# A minibinder on the REM-1 domain of Rhotekin

The binder covers a helical surface of the REM-1 domain of human Rhotekin, where a strip of leucines and other nonpolar residues is bordered by arginine and lysine. All structures and binding outcomes described here are computed, and none is measured.

Target sequence: ALEMEFKRGRFRLSLFSDLPEDTELQRKLDHEIRMREGACKLLAACSQREQALEATKSLLVCNSRILSYMGELQRRKEAQVL

Starting binder, 76 residues: PPVPSREEKRELLESASPEKFLPLVVYFAAELLDRGSPKSIEEVVELAERFLDRAEDAGPDERVELALEFDDEVAQ

Predicted structure:
Amino acid sequence: ALEMEFKRGRFRLSLFSDLPEDTELQRKLDHEIRMREGACKLLAACSQREQALEATKSLLVCNSRILSYMGELQRRKEAQVL
Amino acid sequence: PPVPSREEKRELLESASPEKFLPLVVYFAAELLDRGSPKSIEEVVELAERFLDRAEDAGPDERVELALEFDDEVAQ
């Protein structure tokens, strides 16, 4: 009984301590995925060199940020008890 | 670990429709950066600029070779 109550308390504390940052990180991830998709569409449609270069940089930057945010999100999930 | 070989990349680039060519080239570069290419994004963009300048007047076969040269440079 005491172990189950203590475990319930730990689970609740862990959930509250991680929730705001996980939500913000997920939002940032979703944003970058949309931006990467947009850059890909621009590359498919662009007819000018400068436009192609801007879209290339955007795609690479977005991809790098996506990988970073996914890594951080995974690390936080692995740090959670249970 | 499904990184396409150089010849697989050539086949994909040769069969790509005109609108899919550049996205495919950039996708290969993005994968190389993900898998540990030592290059910064700024360096890759500089390499991409040279590739685009050289490809501007290139025919279809030469354009594929230039893209593969760019990809090789990103991987180094």

Binder helix 2 runs from target L43 and A44 toward L67, while helix 3 follows target R49, L53, K57 and V61. Both helices reach target L60. Each step alters the current lead, the best design so far, and substitutions always refer to the binder.

## The charged border and helix 2

Step 1, S17P/E42D/E56R/D71L, is predicted to be harmful, and the starting design stays. Binder D42 keeps the salt bridge to target K57, while positions 17 and 71 make no lasting contact before or after. The new R56, unlike E56, comes close to target R49. Repulsion between these positive charges may explain the loss, although the substitution is not tested alone.

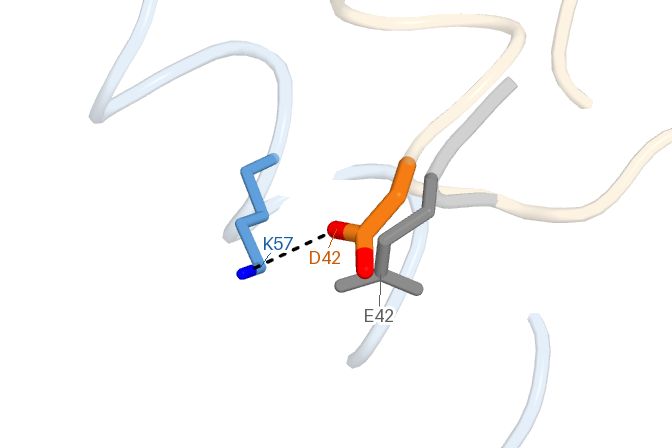
E42D beside target K57, with the old side chain in gray, the new one in orange and the target residue in blue. Throughout, dashed lines are the polar contacts of just the one model drawn; the text counts only contacts that most of the models share.

Step 2, Y27F, brings a predicted gain and becomes the current lead. The tyrosine on helix 2 has no consistent partner, whereas phenylalanine rests against target R36, C40 and L59. Removing the hydroxyl probably lets the ring settle on this patch without the cost of burying a polar group.

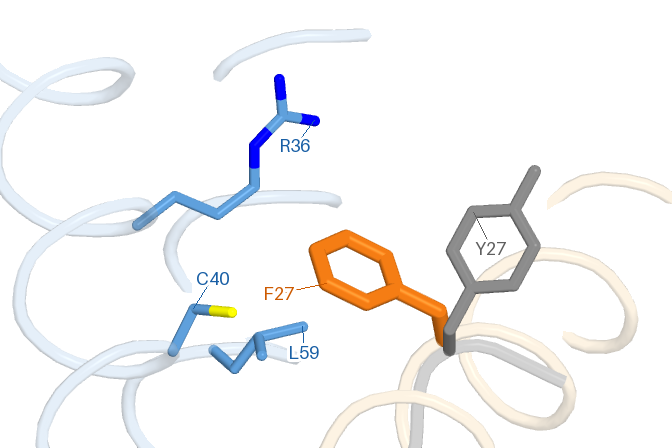
Y27F with target R36, C40 and L59.

In step 3, E42D alone leaves predicted binding essentially unchanged and is not kept. In the current lead, binder E42 on helix 3 only grazes target K57, and the shorter aspartate forms a salt bridge with it. Exposed charge pairs compete with water, which may be why this one adds so little.

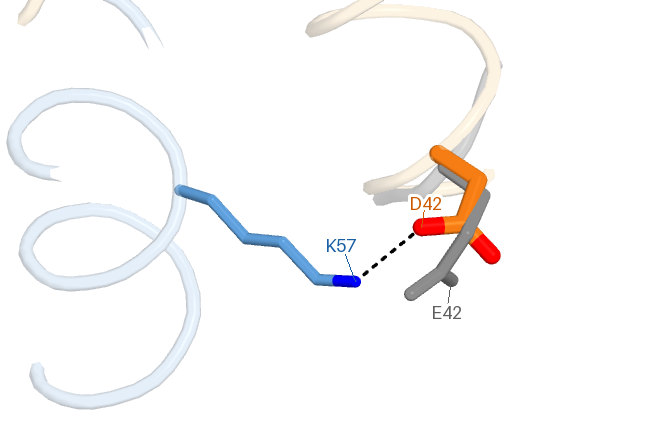
E42D with target K57.

## Where the helices flank target L60

Step 4, V45E, is predicted to be severely damaging and is discarded. The valine on helix 3 lies against target K57, but with glutamate the binder has no reliable placement. An acid beside lysine can look attractive, yet valine likely uses the hydrocarbon part of that side chain, near target L53 and L60, where a charge would be costly.

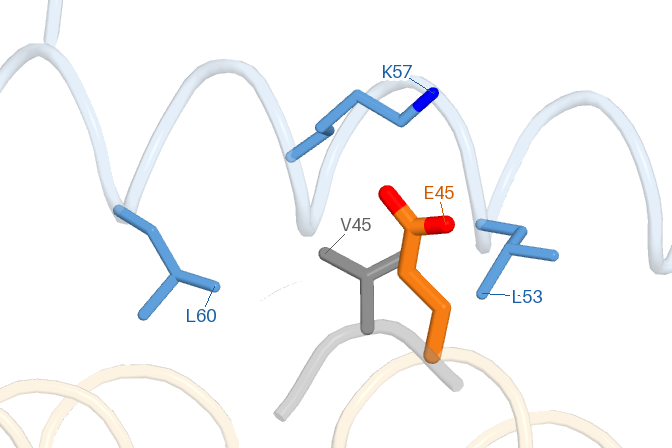
V45E with target L53, K57 and L60.

With A30L in step 5, predicted binding is sharply reduced, so alanine stays. Binder A30 on helix 2 sits against target N63, and the leucine variant yields no trustworthy arrangement of the complex. The helices may approach too closely here to admit a larger side chain.

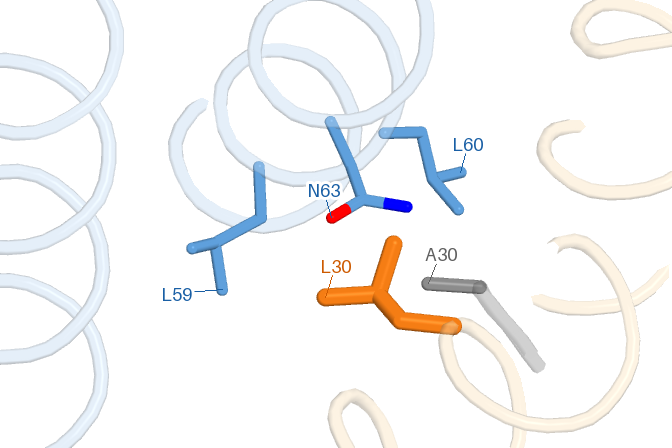
A30L with target L59, L60 and N63.

Step 6, D34A, is predicted to be harmless, though it is not adopted. Aspartate, farther along helix 2, leans on target L67, which alanine scarcely reaches. Binder V26 also loses its packing with target L60, as does binder D53 with target R49. The aspartate side chain appears dispensable.

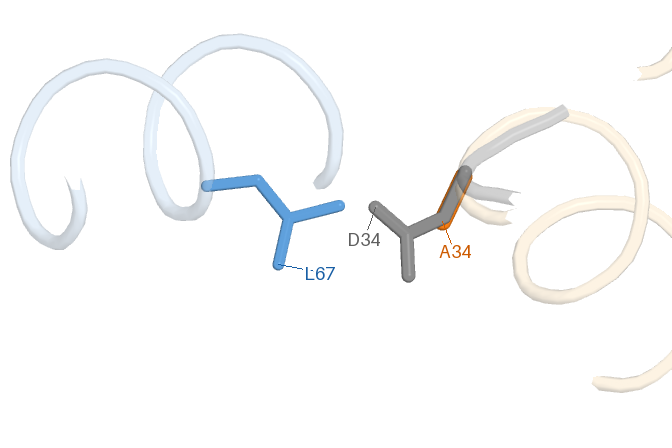
D34A with target L67.

V26M, in step 7, ranks worse and is dropped. Valine on helix 2 nestles among target L43, T56, L59 and L60, while methionine retains only L43 and T56. Binder P23 also parts from target C40. A compact, branched side chain seems to fit this hollow better than a long, flexible one, even though both are hydrophobic.

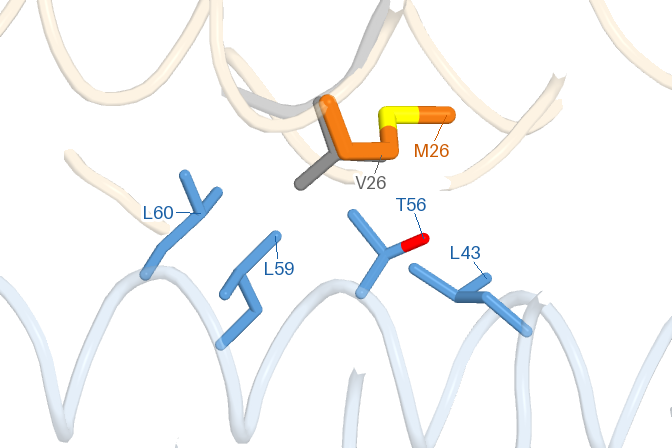
V26M with target L43, T56, L59 and L60.

Step 8, A29E, produces a large predicted loss, and the current lead stands. Alanine on helix 2 just brushes target L60, and the glutamate variant cannot be placed with confidence. Added bulk and charge might disturb the interface or the binder's own fold, but the contacts do not settle which.

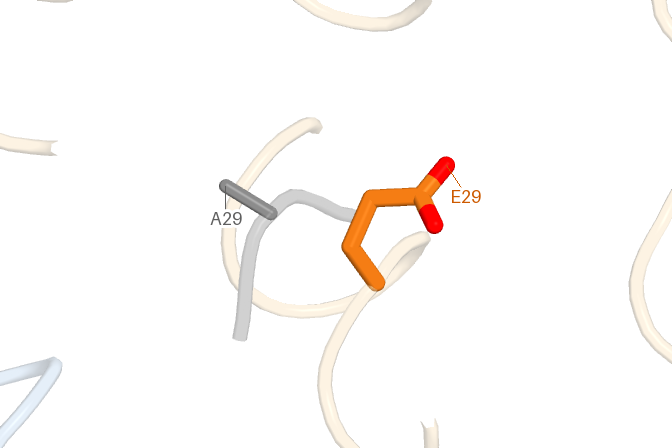
A29E, with the old binder laid onto the new pose and no target residue near enough to draw.

## Around target L53 and A44

Step 9, E49A, is predicted to be slightly helpful and is carried forward with Y27F. Glutamate on helix 3 touches target R49 and L53 and forms a salt bridge with the arginine. Alanine keeps only the L53 contact. Perhaps the charge pair does not repay the cost of holding a flexible, polar side chain beside a leucine.

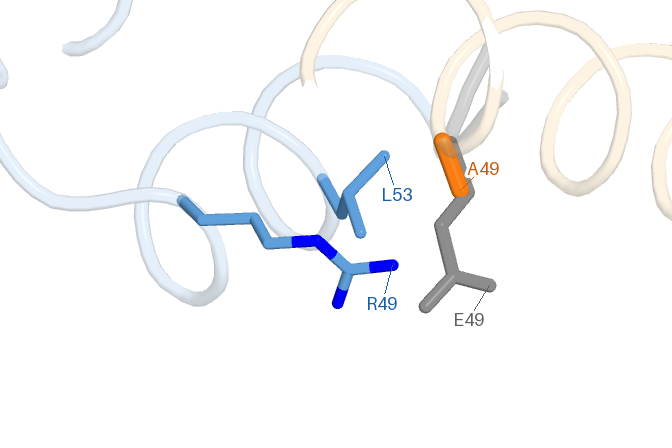
Binder E49A with target R49 and L53.

For E19V in step 10, predicted binding is about the same, and glutamate remains. Binder E19, early in helix 2, rests on target A44, which valine only skims. Binder F27 also loses touch with target C40 and L59, without an evident penalty. A nonpolar residue seems to offer nothing extra at this edge.

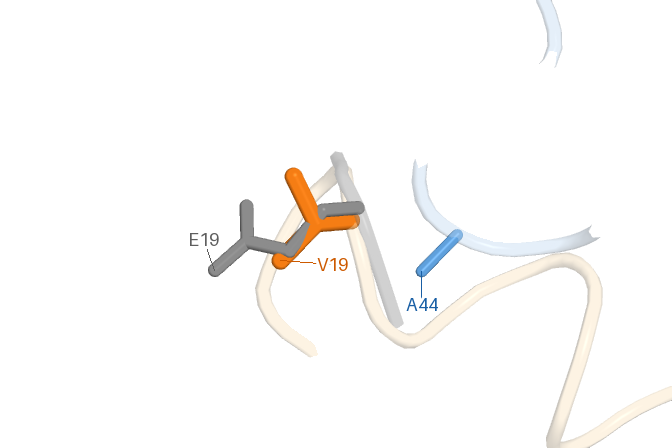
E19V with target A44.

Step 11 combines P23V/E42D/A48M/E62R for a small predicted gain, and all four enter the current lead. On helix 2, V23 keeps proline's contacts with target L43 and A44 but gives up C40. On helix 3, D42 forms a salt bridge to target K57 that E42 lacks in the preceding lead. M48 lies against target L53, whereas alanine only grazes L53 and T56, and binder V45 now reaches L53 too. Position 62 on helix 4 stays out of contact. Fuller coverage of L53 is a plausible benefit, but no single substitution can be credited.

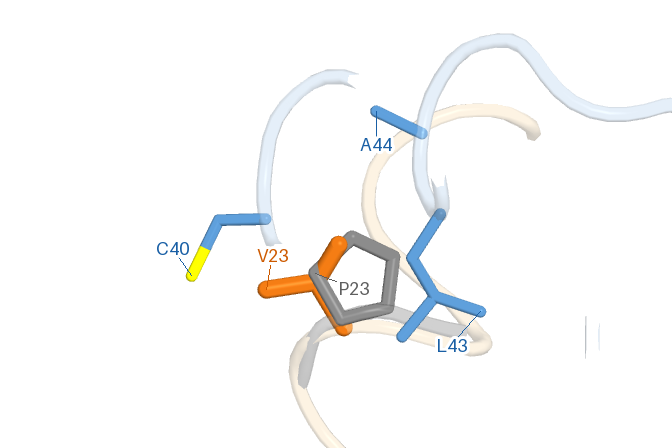
P23V with target C40, L43 and A44.

## The nonpolar face and its periphery

Step 12, V23M/F27M/I41W/D42Y, ranks far worse and is set aside. Binder M23 trades target L43 and A44 for C40, while M27 keeps target L59 but loses C40. W41 adds target K57 to isoleucine's contacts with L60 and V61, and Y42 forfeits the K57 salt bridge. Elsewhere, binder M48 gains target T56, but binder L22 and V45 lose target L43 and L53, respectively. The added bulk may shift the helices out of their close fit, though the individual effects cannot be separated.

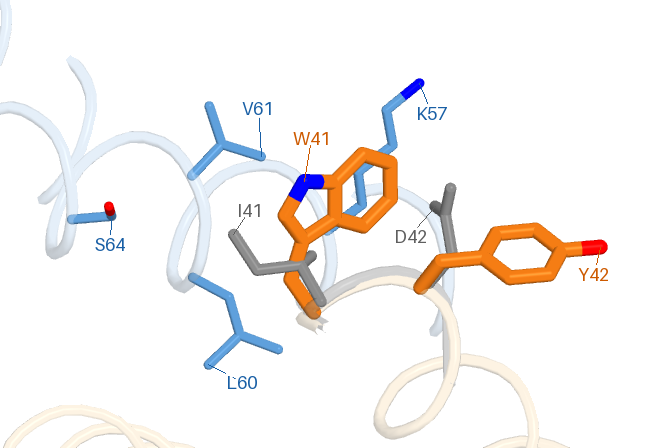
I41W/D42Y with target K57, L60, V61 and S64.

V64I, in step 13, is predicted to be tolerated, with no gain to displace the current lead. Neither residue at this helix 4 position engages the target. Binder M48 picks up target T56, while binder F27 loses target C40 and L59 and binder V45 loses target L53. These indirect shifts may reflect small variations in the modelled pose.

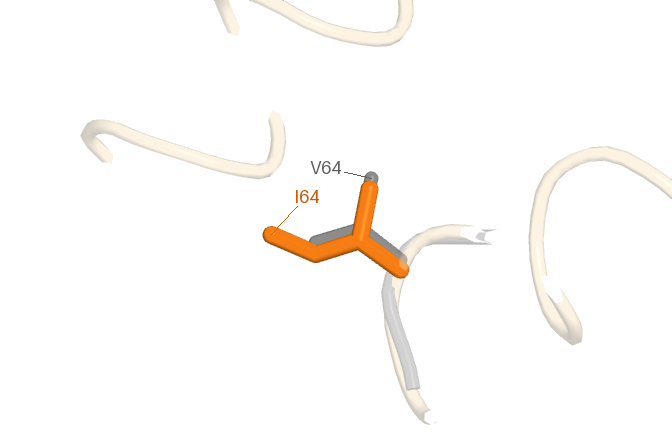
V64I, with no target residue near enough to draw.

Step 14, E19S, leaves predicted binding effectively unchanged and is not retained. Serine touches target A44 as glutamate does, and the same binder F27 and V45 contacts lapse as in step 13. With glutamate, valine and serine ranking alike, position 19 appears permissive.

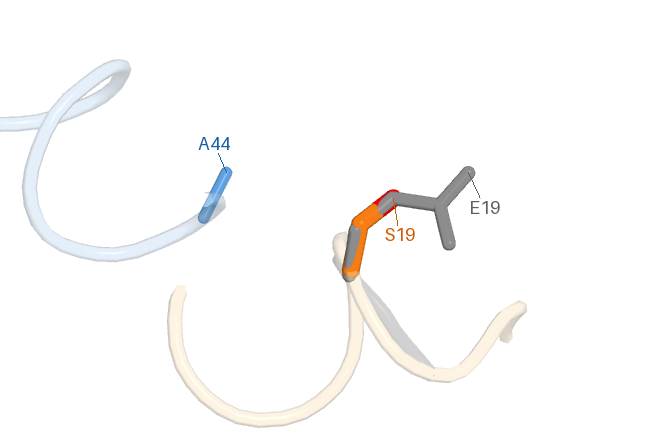
E19S with target A44.

## The whole interface

The best design is the lead from step 11, carrying P23V/Y27F/E42D/A48M/E49A/E62R. It ranks far better than the start, and its interface is predicted with confidence.

Final sequence: PPVPSREEKRELLESASPEKFLVLVVFFAAELLDRGSPKSIDEVVELMARFLDRAEDAGPDRRVELALEFDDEVAQ

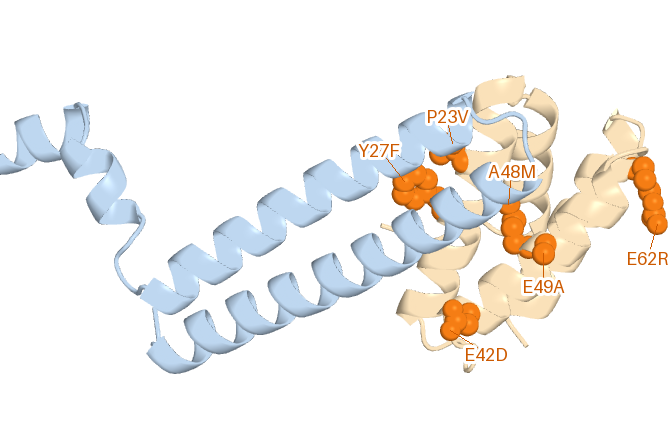
The final complex, with the target in pale blue, the binder in pale orange and side chains that differ from the start as orange spheres.

The predictions favor two helices fitted closely over the target's nonpolar strip. On helix 2, they prefer compact valine at 26 among target L43, T56, L59 and L60, phenylalanine over tyrosine at 27 near target C40 and L59, and small residues at 29 and 30. On helix 3, they prefer valine at 45 against target K57 and, slightly, alanine at 49 against target L53.

In the modelled complex, hydrophobic binder residues complete the cover: L22 and V23 on target L43, L33, I41 and V44 on target L60, and M48 and L52 on target L53. None of these is tested alone. Binder D42 and D53 pair with target K57 and R49, although gaining a salt bridge need not improve predicted binding. Positions 19, 34 and 64 accept the replacements tried.

The predictions argue against glutamate at binder positions 29 and 45, larger side chains at 26 and 30 and, more tentatively, a positive charge facing target R49.